# Mutating an antibody Fv against a colicin E3-like ribonuclease domain

The target is a bacterial colicin E3-like ribonuclease domain-containing protein.

Target sequence: MRVTRLPVPNPSYLDSAEYLGFVHGAKRWRSQCGQRLYTWDSYHGEIEVFNKRGRHVGVLDALSGNMIKEAVKGRKIDV

Starting Fv, with heavy chain (HC) and light chain (LC) each numbered sequentially: VH: QITLKESGPTLVKPTQTLTLTCTVSGFSLADDDVHWIRQPPGKALEWLGVIDEDGDIDYNAAFMSRLTITKDNSKNQVVLTMNNMDPVDTATYYCAREGDSGYYLDYWGQGTLVTVSS VL: DIQMTQSPSSLSASVGDRVTITCKASQDVFNMVAWYQQKPGKAPKLLIYDSANLHTGVPDRFSGSGYGTDFTFTISSLQPEDIATYFCQQYFDYPYTFGQGTKLEIK

Modelled complex:
Amino acid sequence: MRVTRLPVPNPSYLDSAEYLGFVHGAKRWRSQCGQRLYTWDSYHGEIEVFNKRGRHVGVLDALSGNMIKEAVKGRKIDV
Amino acid sequence: QITLKESGPTLVKPTQTLTLTCTVSGFSLADDDVHWIRQPPGKALEWLGVIDEDGDIDYNAAFMSRLTITKDNSKNQVVLTMNNMDPVDTATYYCAREGDSGYYLDYWGQGTLVTVSS
Amino acid sequence: DIQMTQSPSSLSASVGDRVTITCKASQDVFNMVAWYQQKPGKAPKLLIYDSANLHTGVPDRFSGSGYGTDFTFTISSLQPEDIATYFCQQYFDYPYTFGQGTKLEIK
């Protein structure tokens, strides 16, 4: 059975971000200003956004970078 | 009914240590975060720090050398300690809750005015 | 630190007027802005969270909007009980920071 996984689009909003490689088992990017961290949700094809402390602050559309979902309190990444 | 109440001395001399206690009711300190904020007379609010549900702390860097926040979940108490008080630290001190639905501060204590003077 | 610049610093209006207060964040804070009402000698009371959502029990004459750096708070029809200081706050990252406030008076 194939698990459906959506790749990062080309082009995407992440094109302007600094790719950091795999960090704690997942791909990670950083915004140019350094204040945001991004991860890729391959199940929904969406960009998860965290502040520099690893707290979830929202979800962005992969193409436009517009916020499509609000922050989920308790969703974190290790920094 | 969610409540927070600050208690402690209202007059402190310069160089002394301030200790304030926030007593909470209607929620568990094991579930929700508590923040300390102060307001100098006629000035904007200043965030001091937070202690989260797990007991982890973040301080405002401007105060962190003088500031300690602790809690006792079984007593429903959060304690703020600020060393080396100065007249510019005269302010109303508040504790406030960050609930489980978001990062905003939904309930605040009534505040306690702390005056620092000789 | 993220600076919140609020304007105007004071405002005088008549009962029934539409009142508008603005905040500008020094960086993108998404929708993570709250608005508070503070009456003299009292604690702040949360009115608006996530830029535009009314907190429980807040009358619908209060509203908010904005995203990114520019935020607006509106009272659609000013009531006598709305005399207070109003201020914005960002909670995108620590330290949480507050606007200087807008003192609202009735003419």
């Amino acid at each position: 059975m194939r698990v459906t996984r959506l790749p990062v689009p080309n082009p995407s909003y992440l094109d302007s971000a600094e790719y950091l490689g795999f960090v704690h088992g997942a791909k990670r990017w950083r915004s140019q200003c350094g204040q945001r961290l991004y991860t890729w949700d391959s199940y929904h094809g969406e960009i998860e956004v965290f502040n520099k402390r690893g707290r979830h602050v929202g979800v962005l559309d992969a193409l436009s970078g517009n916020m499509i979902k609000e922050a989920v309190k308790g969703r974190k990444i290790d920094v | 009914q969610i409540t927070l109440k600050e208690s402690g001395p209202t007059l402190v001399k310069p160089t002394q240590t301030l200790t304030l206690t926030c007593t909470v009711s209607g929620f568990s300190l094991a579930d929700d975060d508590v923040h300390w904020i102060r307001q100098p007379p006629g000035k904007a609010l200043e965030w001091l720090g937070v202690i989260d549900e797990d007991g982890d702390i973040d301080y405002n860097a401007a105060f962190m050398s003088r500031l300690t926040i602790t809690k006792d979940n079984s007593k429903n108490q959060v304690v703020l300690t600020m060393n080396n008080m100065d007249p510019v630290d005269t302010a109303t001190y508040y504790c406030a809750r960050e609930g489980d639905s978001g990062y905003y501060l939904d309930y605040w204590g009534q505040g306690t005015l702390v005056t620092v003077s000789s | 630190d993220i600076q919140m610049t609020q304007s105007p610093s004071s405002l005088s209006a008549s009962v029934g007027d539409r009142v508008t207060i603005t905040c500008k964040a020094s960086q993108d804070v998404f929708n993570m802005v709250a608005w508070y009402q503070q009456k003299p000698g009292k604690a702040p009371k949360l009115l608006i969270y996530d830029s535009a959502n009314l907190h429980t029990g807040v009358p619908d004459r209060f509203s908010g909007s904005g995203y990114g750096t520019d935020f607006t708070f509106t009272i659609s029809s000013l009531q006598p009980e709305d005399i207070a200081t109003y201020f914005c706050q960002q909670y995108f990252d620590y330290p949480y920071t507050f606007g200087q406030g807008t003192k609202l008076e009735i003419k």

Every structure and binding outcome here is a computational prediction, not an experimental measurement.

## LC N31D and LC Y94D

Problem: Will the target be bound less tightly after LC N31D and LC Y94D?

Solution: Yes, far less tightly, the prediction says. In the parent, here the starting design, LC N31 rests against target M67, while LC Y94 lies against target R53 and hydrogen-bonds to target R55. The mutant cannot be placed reliably on the target. An aspartate near arginines sounds attractive, but it may be poor compensation for a lost ring; either mutation could be responsible.

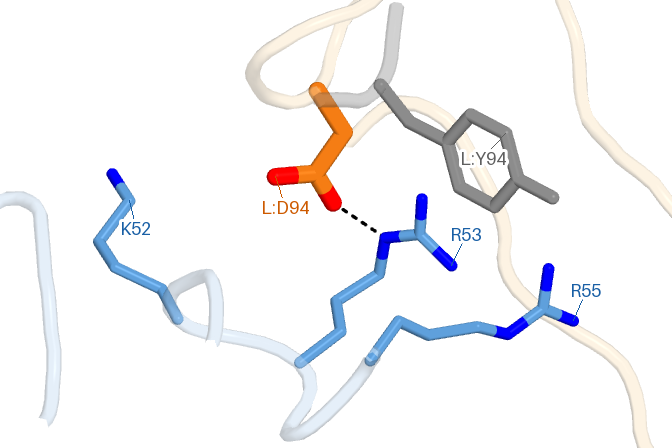
LC Y94D is shown with the old side chain gray, the new one orange, and target K52, R53 and R55 blue. Throughout, dashed lines are the polar contacts of just the one model drawn; the text goes by what most predictions agree on, which may be fewer bonds.

## HC G102E and LC F92Y

Problem: Would the mutant with HC G102E and LC F92Y bind more weakly than the parent, or more strongly?

Solution: More weakly, by prediction. HC G102 only grazes target K73, whereas E102 makes a backbone hydrogen bond to it. LC Y92 keeps the phenylalanine's contacts with target N51 and V57, but trades packing against target R36 for a hydrogen bond to the backbone of target Q35. LC N31 also leaves target M67. Perhaps the new bonds do not repay the lost packing.

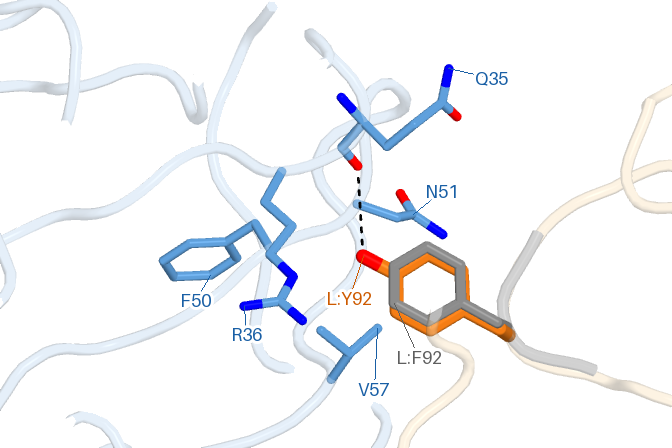
LC F92Y is shown with target Q35, R36, F50, N51 and V57.

## HC D33R

Problem: Is the HC D33R mutant a stronger binder?

Solution: No, it is a weaker predicted binder. HC D33, in CDR-H1, forms a salt bridge with target K73. Arginine loses that bridge and puts a positive charge near target R55, so attraction probably gives way to repulsion.

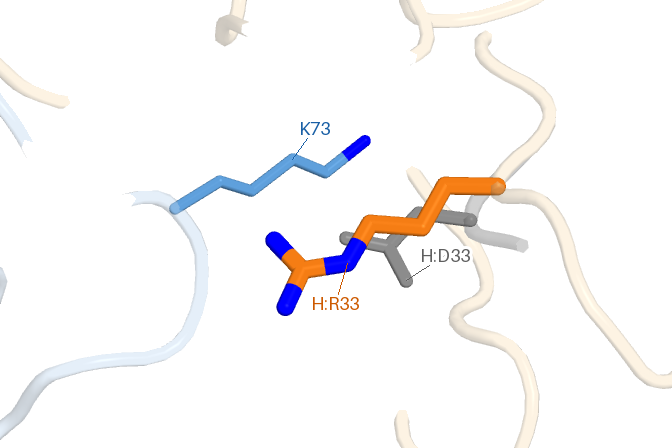
HC D33R is shown with target K73.

## LC H55Q

Problem: What does LC H55Q do to binding?

Solution: It strengthens predicted binding. Neither histidine nor glutamine at this CDR-L2 position stays in touch with the target, so the contacts do not explain the gain. The mutant becomes the parent.

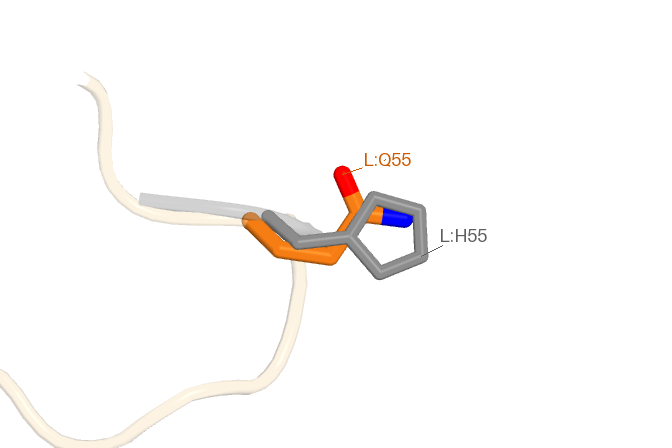
LC H55Q is shown, with no target residue near enough to draw.

## LC D93E

Problem: What does LC D93E do to the strength of the complex?

Solution: It greatly weakens the modelled complex. LC D93, in CDR-L3, hydrogen-bonds to target N51, fits against N51 and R53, and forms salt bridges with target K52 and R53. Glutamate merely brushes target Q35, N51 and K52. Neighboring LC Y94 loses its backbone hydrogen bond to target R53, although LC F30 gains contact with target M67. Since the charge is unchanged, the extra methylene probably spoils the fit.

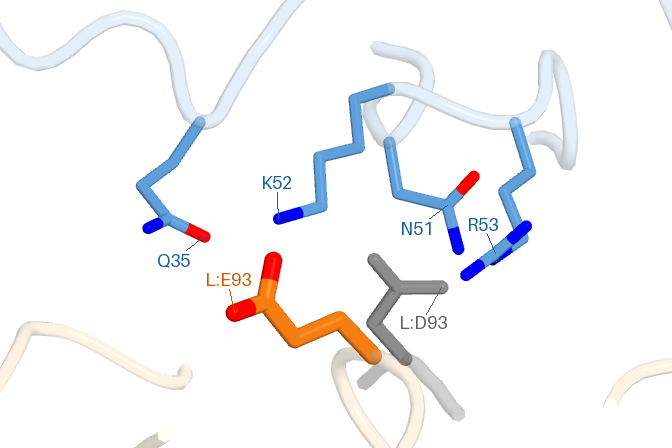
LC D93E is shown with target Q35, N51, K52 and R53.

## HC G99A and LC N53K

Problem: Will the target be bound less tightly after HC G99A and LC N53K?

Solution: No, it is expected to be bound more tightly. HC A99 keeps glycine's backbone hydrogen bond to target K73. In CDR-L2, LC N53 hardly reaches target E70, but the longer, positive lysine forms a salt bridge with it, and LC N31 gains a hydrogen bond to the same glutamate. That is a plausible source of the gain, though neither mutation is tested alone. Both are carried forward.

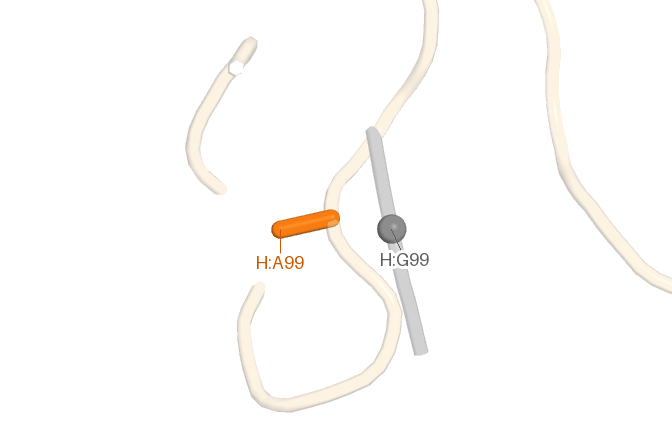
HC G99A is shown, with no target residue within drawing range.

## HC E53K

Problem: Would the HC E53K mutant bind more weakly than the parent, or more strongly?

Solution: More strongly, according to the prediction. This CDR-H2 position has no lasting target contact with either charge. Elsewhere, LC F30 shifts from target V49 to target V57, which offers no clear explanation. HC E53K joins the parent.

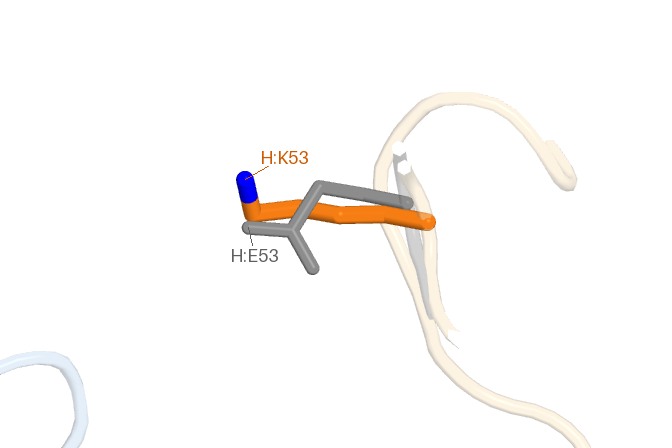
HC E53K is shown, with no target residue close enough to appear.

## LC Y91W and LC Y94W

Problem: Is the mutant with LC Y91W and LC Y94W a stronger binder?

Solution: No, it is predicted to be much weaker. In the parent, LC Y91 makes a backbone hydrogen bond to target R55, and LC Y94 lies along target R53 and R55. With both tryptophans, no dependable binding arrangement emerges. The larger rings may crowd CDR-L3, but we cannot say which matters more.

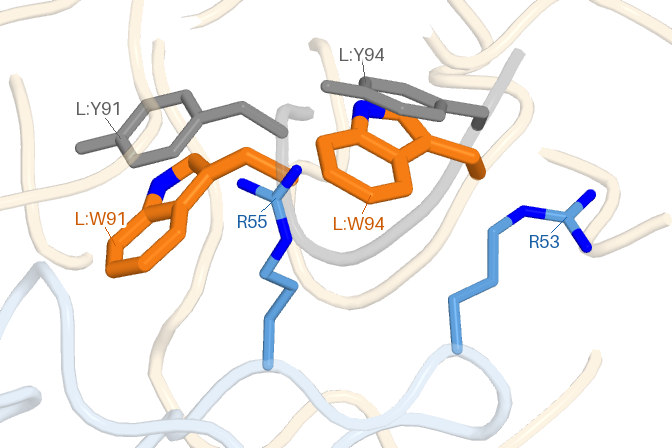
LC Y91W and LC Y94W are shown with target R53 and R55.

## HC S101T

Problem: What does HC S101T do to binding?

Solution: Nothing notable; predicted binding holds steady. Serine and threonine at this CDR-H3 position both just skim target K73, so the added methyl group seems to find nothing useful to touch. The parent keeps serine.

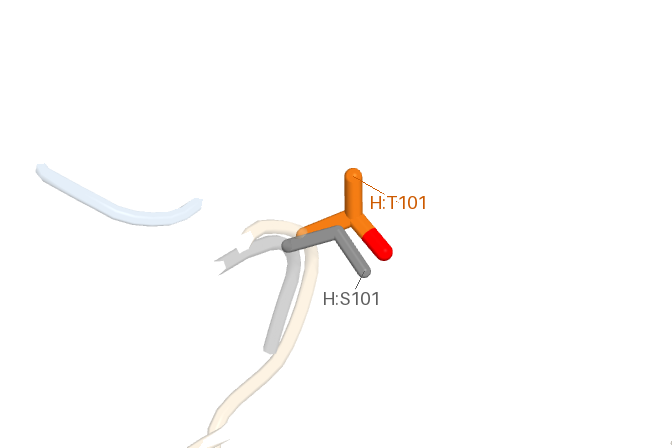
HC S101T is shown, with no target residue near enough to draw.

## HC G102Y and LC Y94F

Problem: What do HC G102Y and LC Y94F do to the strength of the complex?

Solution: They sharply weaken the modelled complex. In this parent, HC G102 makes a backbone hydrogen bond to target K73; tyrosine there holds no contact. LC F94 still lies against target R53 and R55 and adds a backbone hydrogen bond to R53, while LC Y91 loses its own to target R55.

Other contacts appear, including a salt bridge from HC E98 to target R55, so new contacts alone guarantee nothing. Replacing a flexible glycine may distort CDR-H3, but the missing hydroxyl at LC 94 could also matter.

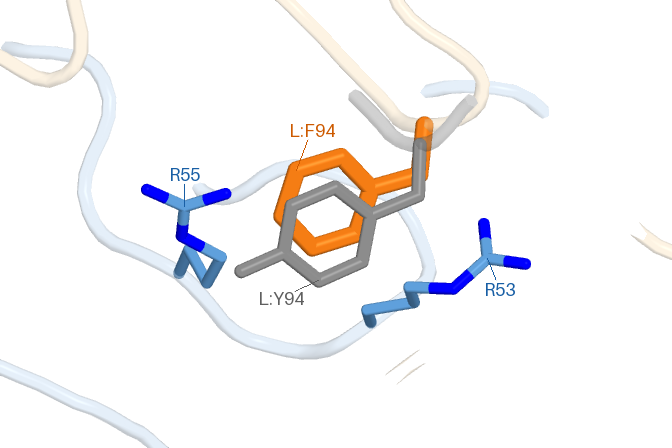
LC Y94F is shown with target R53 and R55.

## LC F30L and LC K53T

Problem: Will the target be bound less tightly after LC F30L and LC K53T?

Solution: Yes, the computed binding is much looser. LC L30 touches target R36 and V57, as phenylalanine does, and LC D28 gains a salt bridge with R36. LC T53, however, loses lysine's salt bridge with target E70. That is the visible suspect, though the smaller leucine may also cover its patch less well.

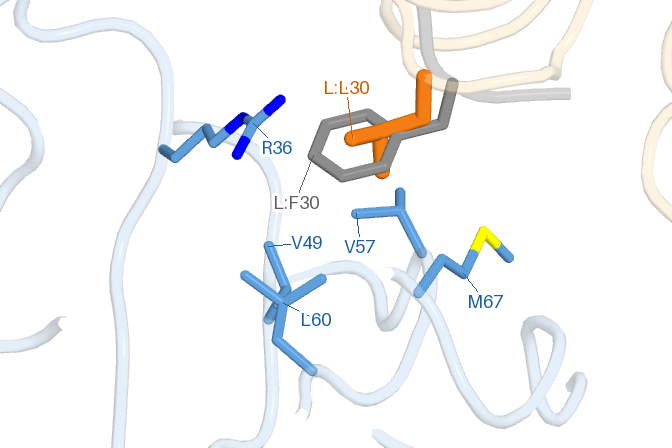
LC F30L is shown with target R36, V49, V57, L60 and M67.

## LC M32L

Problem: Would the LC M32L mutant bind more weakly than the parent, or more strongly?

Solution: More strongly, as modelled. Both side chains at this CDR-L1 position sit against target V57. With leucine, nearby LC F30 also reaches target V49 and L60, although LC Y91 loses its backbone hydrogen bond to target R55. The branched, less flexible leucine may settle the loop over this hydrophobic strand surface. The mutation is carried forward.

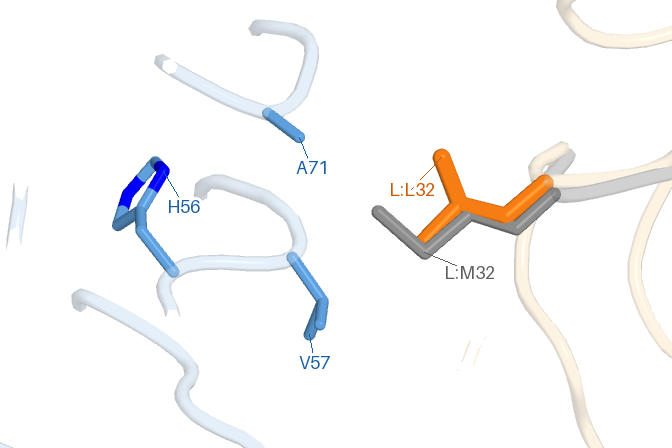
LC M32L is shown with target H56, V57 and A71.

## LC F92L

Problem: Is the LC F92L mutant a stronger binder?

Solution: No, its predicted binding is far weaker. Leucine keeps the backbone hydrogen bond to target N51 and the contact with target V57, but leans on target R36 instead of N51. HC Y103 moves from target R55 to V57 and A71, and LC N31 loses its hydrogen bond to target E70. These scattered changes suggest that the flat ring helps seat the whole Fv.

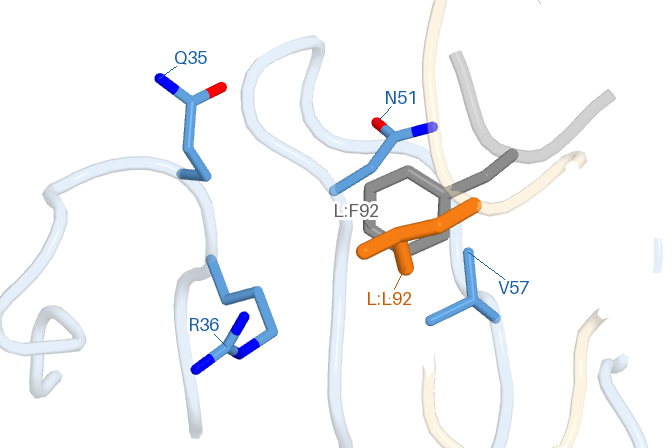
LC F92L is shown with target Q35, R36, N51 and V57.

## HC E98W

Problem: What does HC E98W do to binding?

Solution: It weakens predicted binding severely. HC E98, in CDR-H3, lies alongside target K73 and forms a salt bridge with it. The tryptophan mutant has no trustworthy placement on the target. Losing the charge, adding bulk, or both may be the cause.

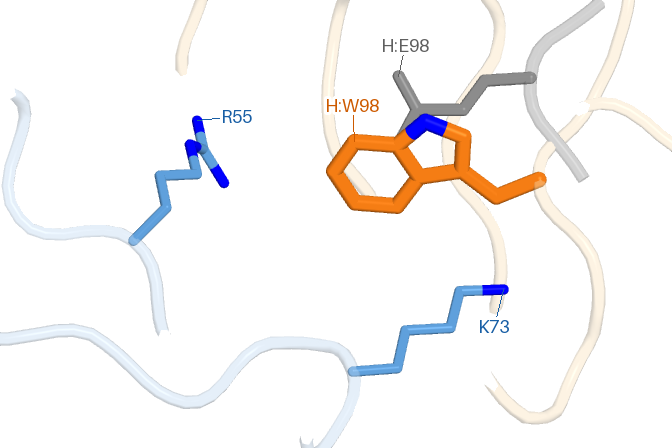
HC E98W is shown with target R55 and K73.

## LC Y94M

Problem: What does LC Y94M do to the strength of the complex?

Solution: It is expected to weaken it. Methionine preserves tyrosine's packing and backbone hydrogen bond with target R53, but loses both packing and hydrogen bonding with target R55. LC F30, F92 and D93 pick up contacts with target M67, R36 and K52, respectively, without making up the difference. Tyrosine's ring and hydroxyl seem better suited to spanning the arginines.

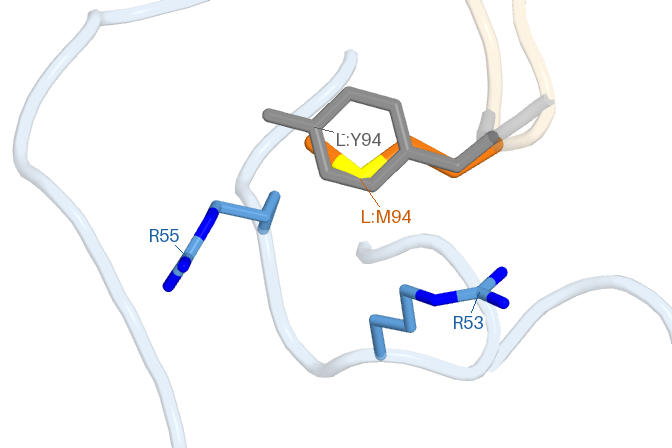
LC Y94M is shown with target R53 and R55.

## HC K53D and HC A99S

Problem: Will the target be bound less tightly after HC K53D and HC A99S?

Solution: No, about equally tightly, by prediction. HC 53 still has no persistent target contact, HC S99 keeps the backbone hydrogen bond to target K73, and LC D93 adds packing against target R53. Unless the mutations offset each other, this argues against a simple charge explanation for HC E53K. Neither is kept.

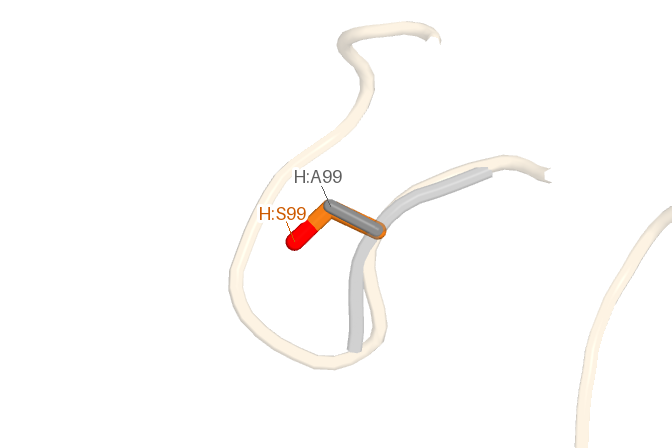
HC A99S is shown, with no target residue within drawing range.

## LC F30K

Problem: Would the LC F30K mutant bind more weakly than the parent, or more strongly?

Solution: Far more weakly, the prediction says. LC F30 nestles among target R36, V49, V57 and L60. With lysine, no convincing bound structure is found. A positive charge probably fares badly on a hydrophobic patch bordered by arginine.

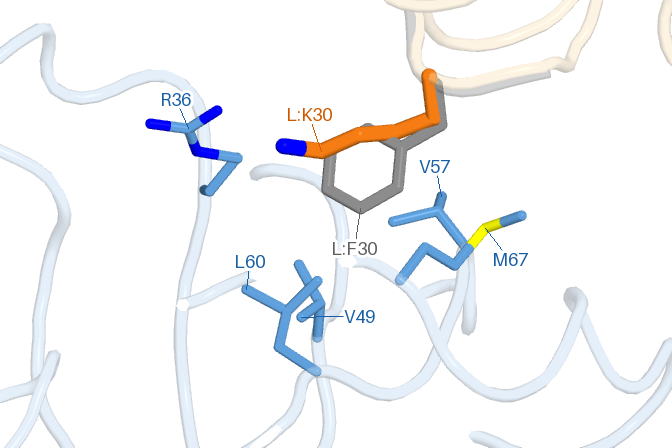
LC F30K, laid onto the parent's pose, is shown with target R36, V49, V57, L60 and M67.

## HC S101T

Problem: Is the HC S101T mutant a stronger binder now that the parent carries LC M32L?

Solution: No, it is predicted to bind about as well. Once again, serine and threonine each make only glancing contact with target K73, and the parent keeps serine.

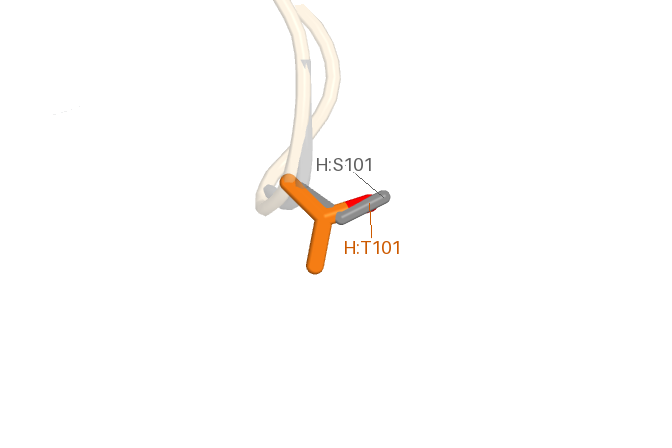
HC S101T is shown, with no target residue close enough to appear.

## HC E53K and G99A with LC M32L, N53K and H55Q

The best design carries these five mutations. It is predicted to bind far better than the starting Fv, and its interface is modelled with confidence.

Final sequence: VH: QITLKESGPTLVKPTQTLTLTCTVSGFSLADDDVHWIRQPPGKALEWLGVIDKDGDIDYNAAFMSRLTITKDNSKNQVVLTMNNMDPVDTATYYCAREADSGYYLDYWGQGTLVTVSS VL: DIQMTQSPSSLSASVGDRVTITCKASQDVFNLVAWYQQKPGKAPKLLIYDSAKLQTGVPDRFSGSGYGTDFTFTISSLQPEDIATYFCQQYFDYPYTFGQGTKLEIK

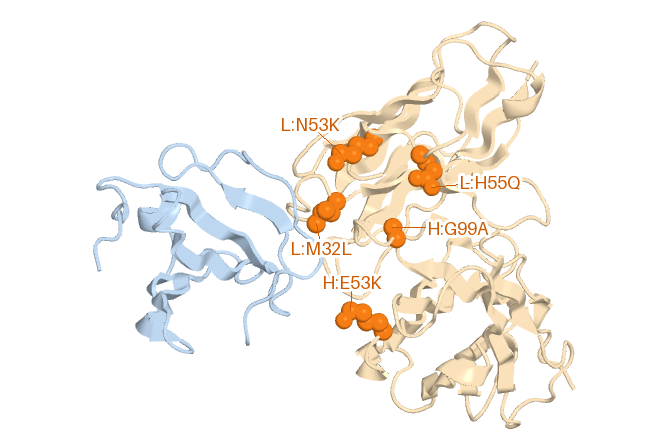
The whole final complex is shown with the target pale blue, the binder pale orange, and side chains that differ from the start as orange spheres.

What, then, does this target want from a binder? Over target V49, V57 and L60, the predictions favor hydrophobic side chains: phenylalanine at LC 30 and leucine at LC 32. Along target N51 to R55, they favor phenylalanine at LC 92, the short acid aspartate at LC 93, and tyrosine at LC 94.

Around target K73, they favor glutamate at HC 98, with small residues at HC 99 and 102 supplying backbone hydrogen bonds and HC Y103, never mutated here, lying against target R55 and K73. Target E70 appears to welcome lysine at LC 53, although that evidence comes only from paired mutations. LC Q55 and HC K53 each improve the prediction for reasons the contacts do not reveal.

The predictions disfavor positive charge at LC 30 or HC 33, tryptophan at HC 98, and giving up the ring at LC 92 or 94. At LC 93, they disfavor even a longer side chain of the same charge.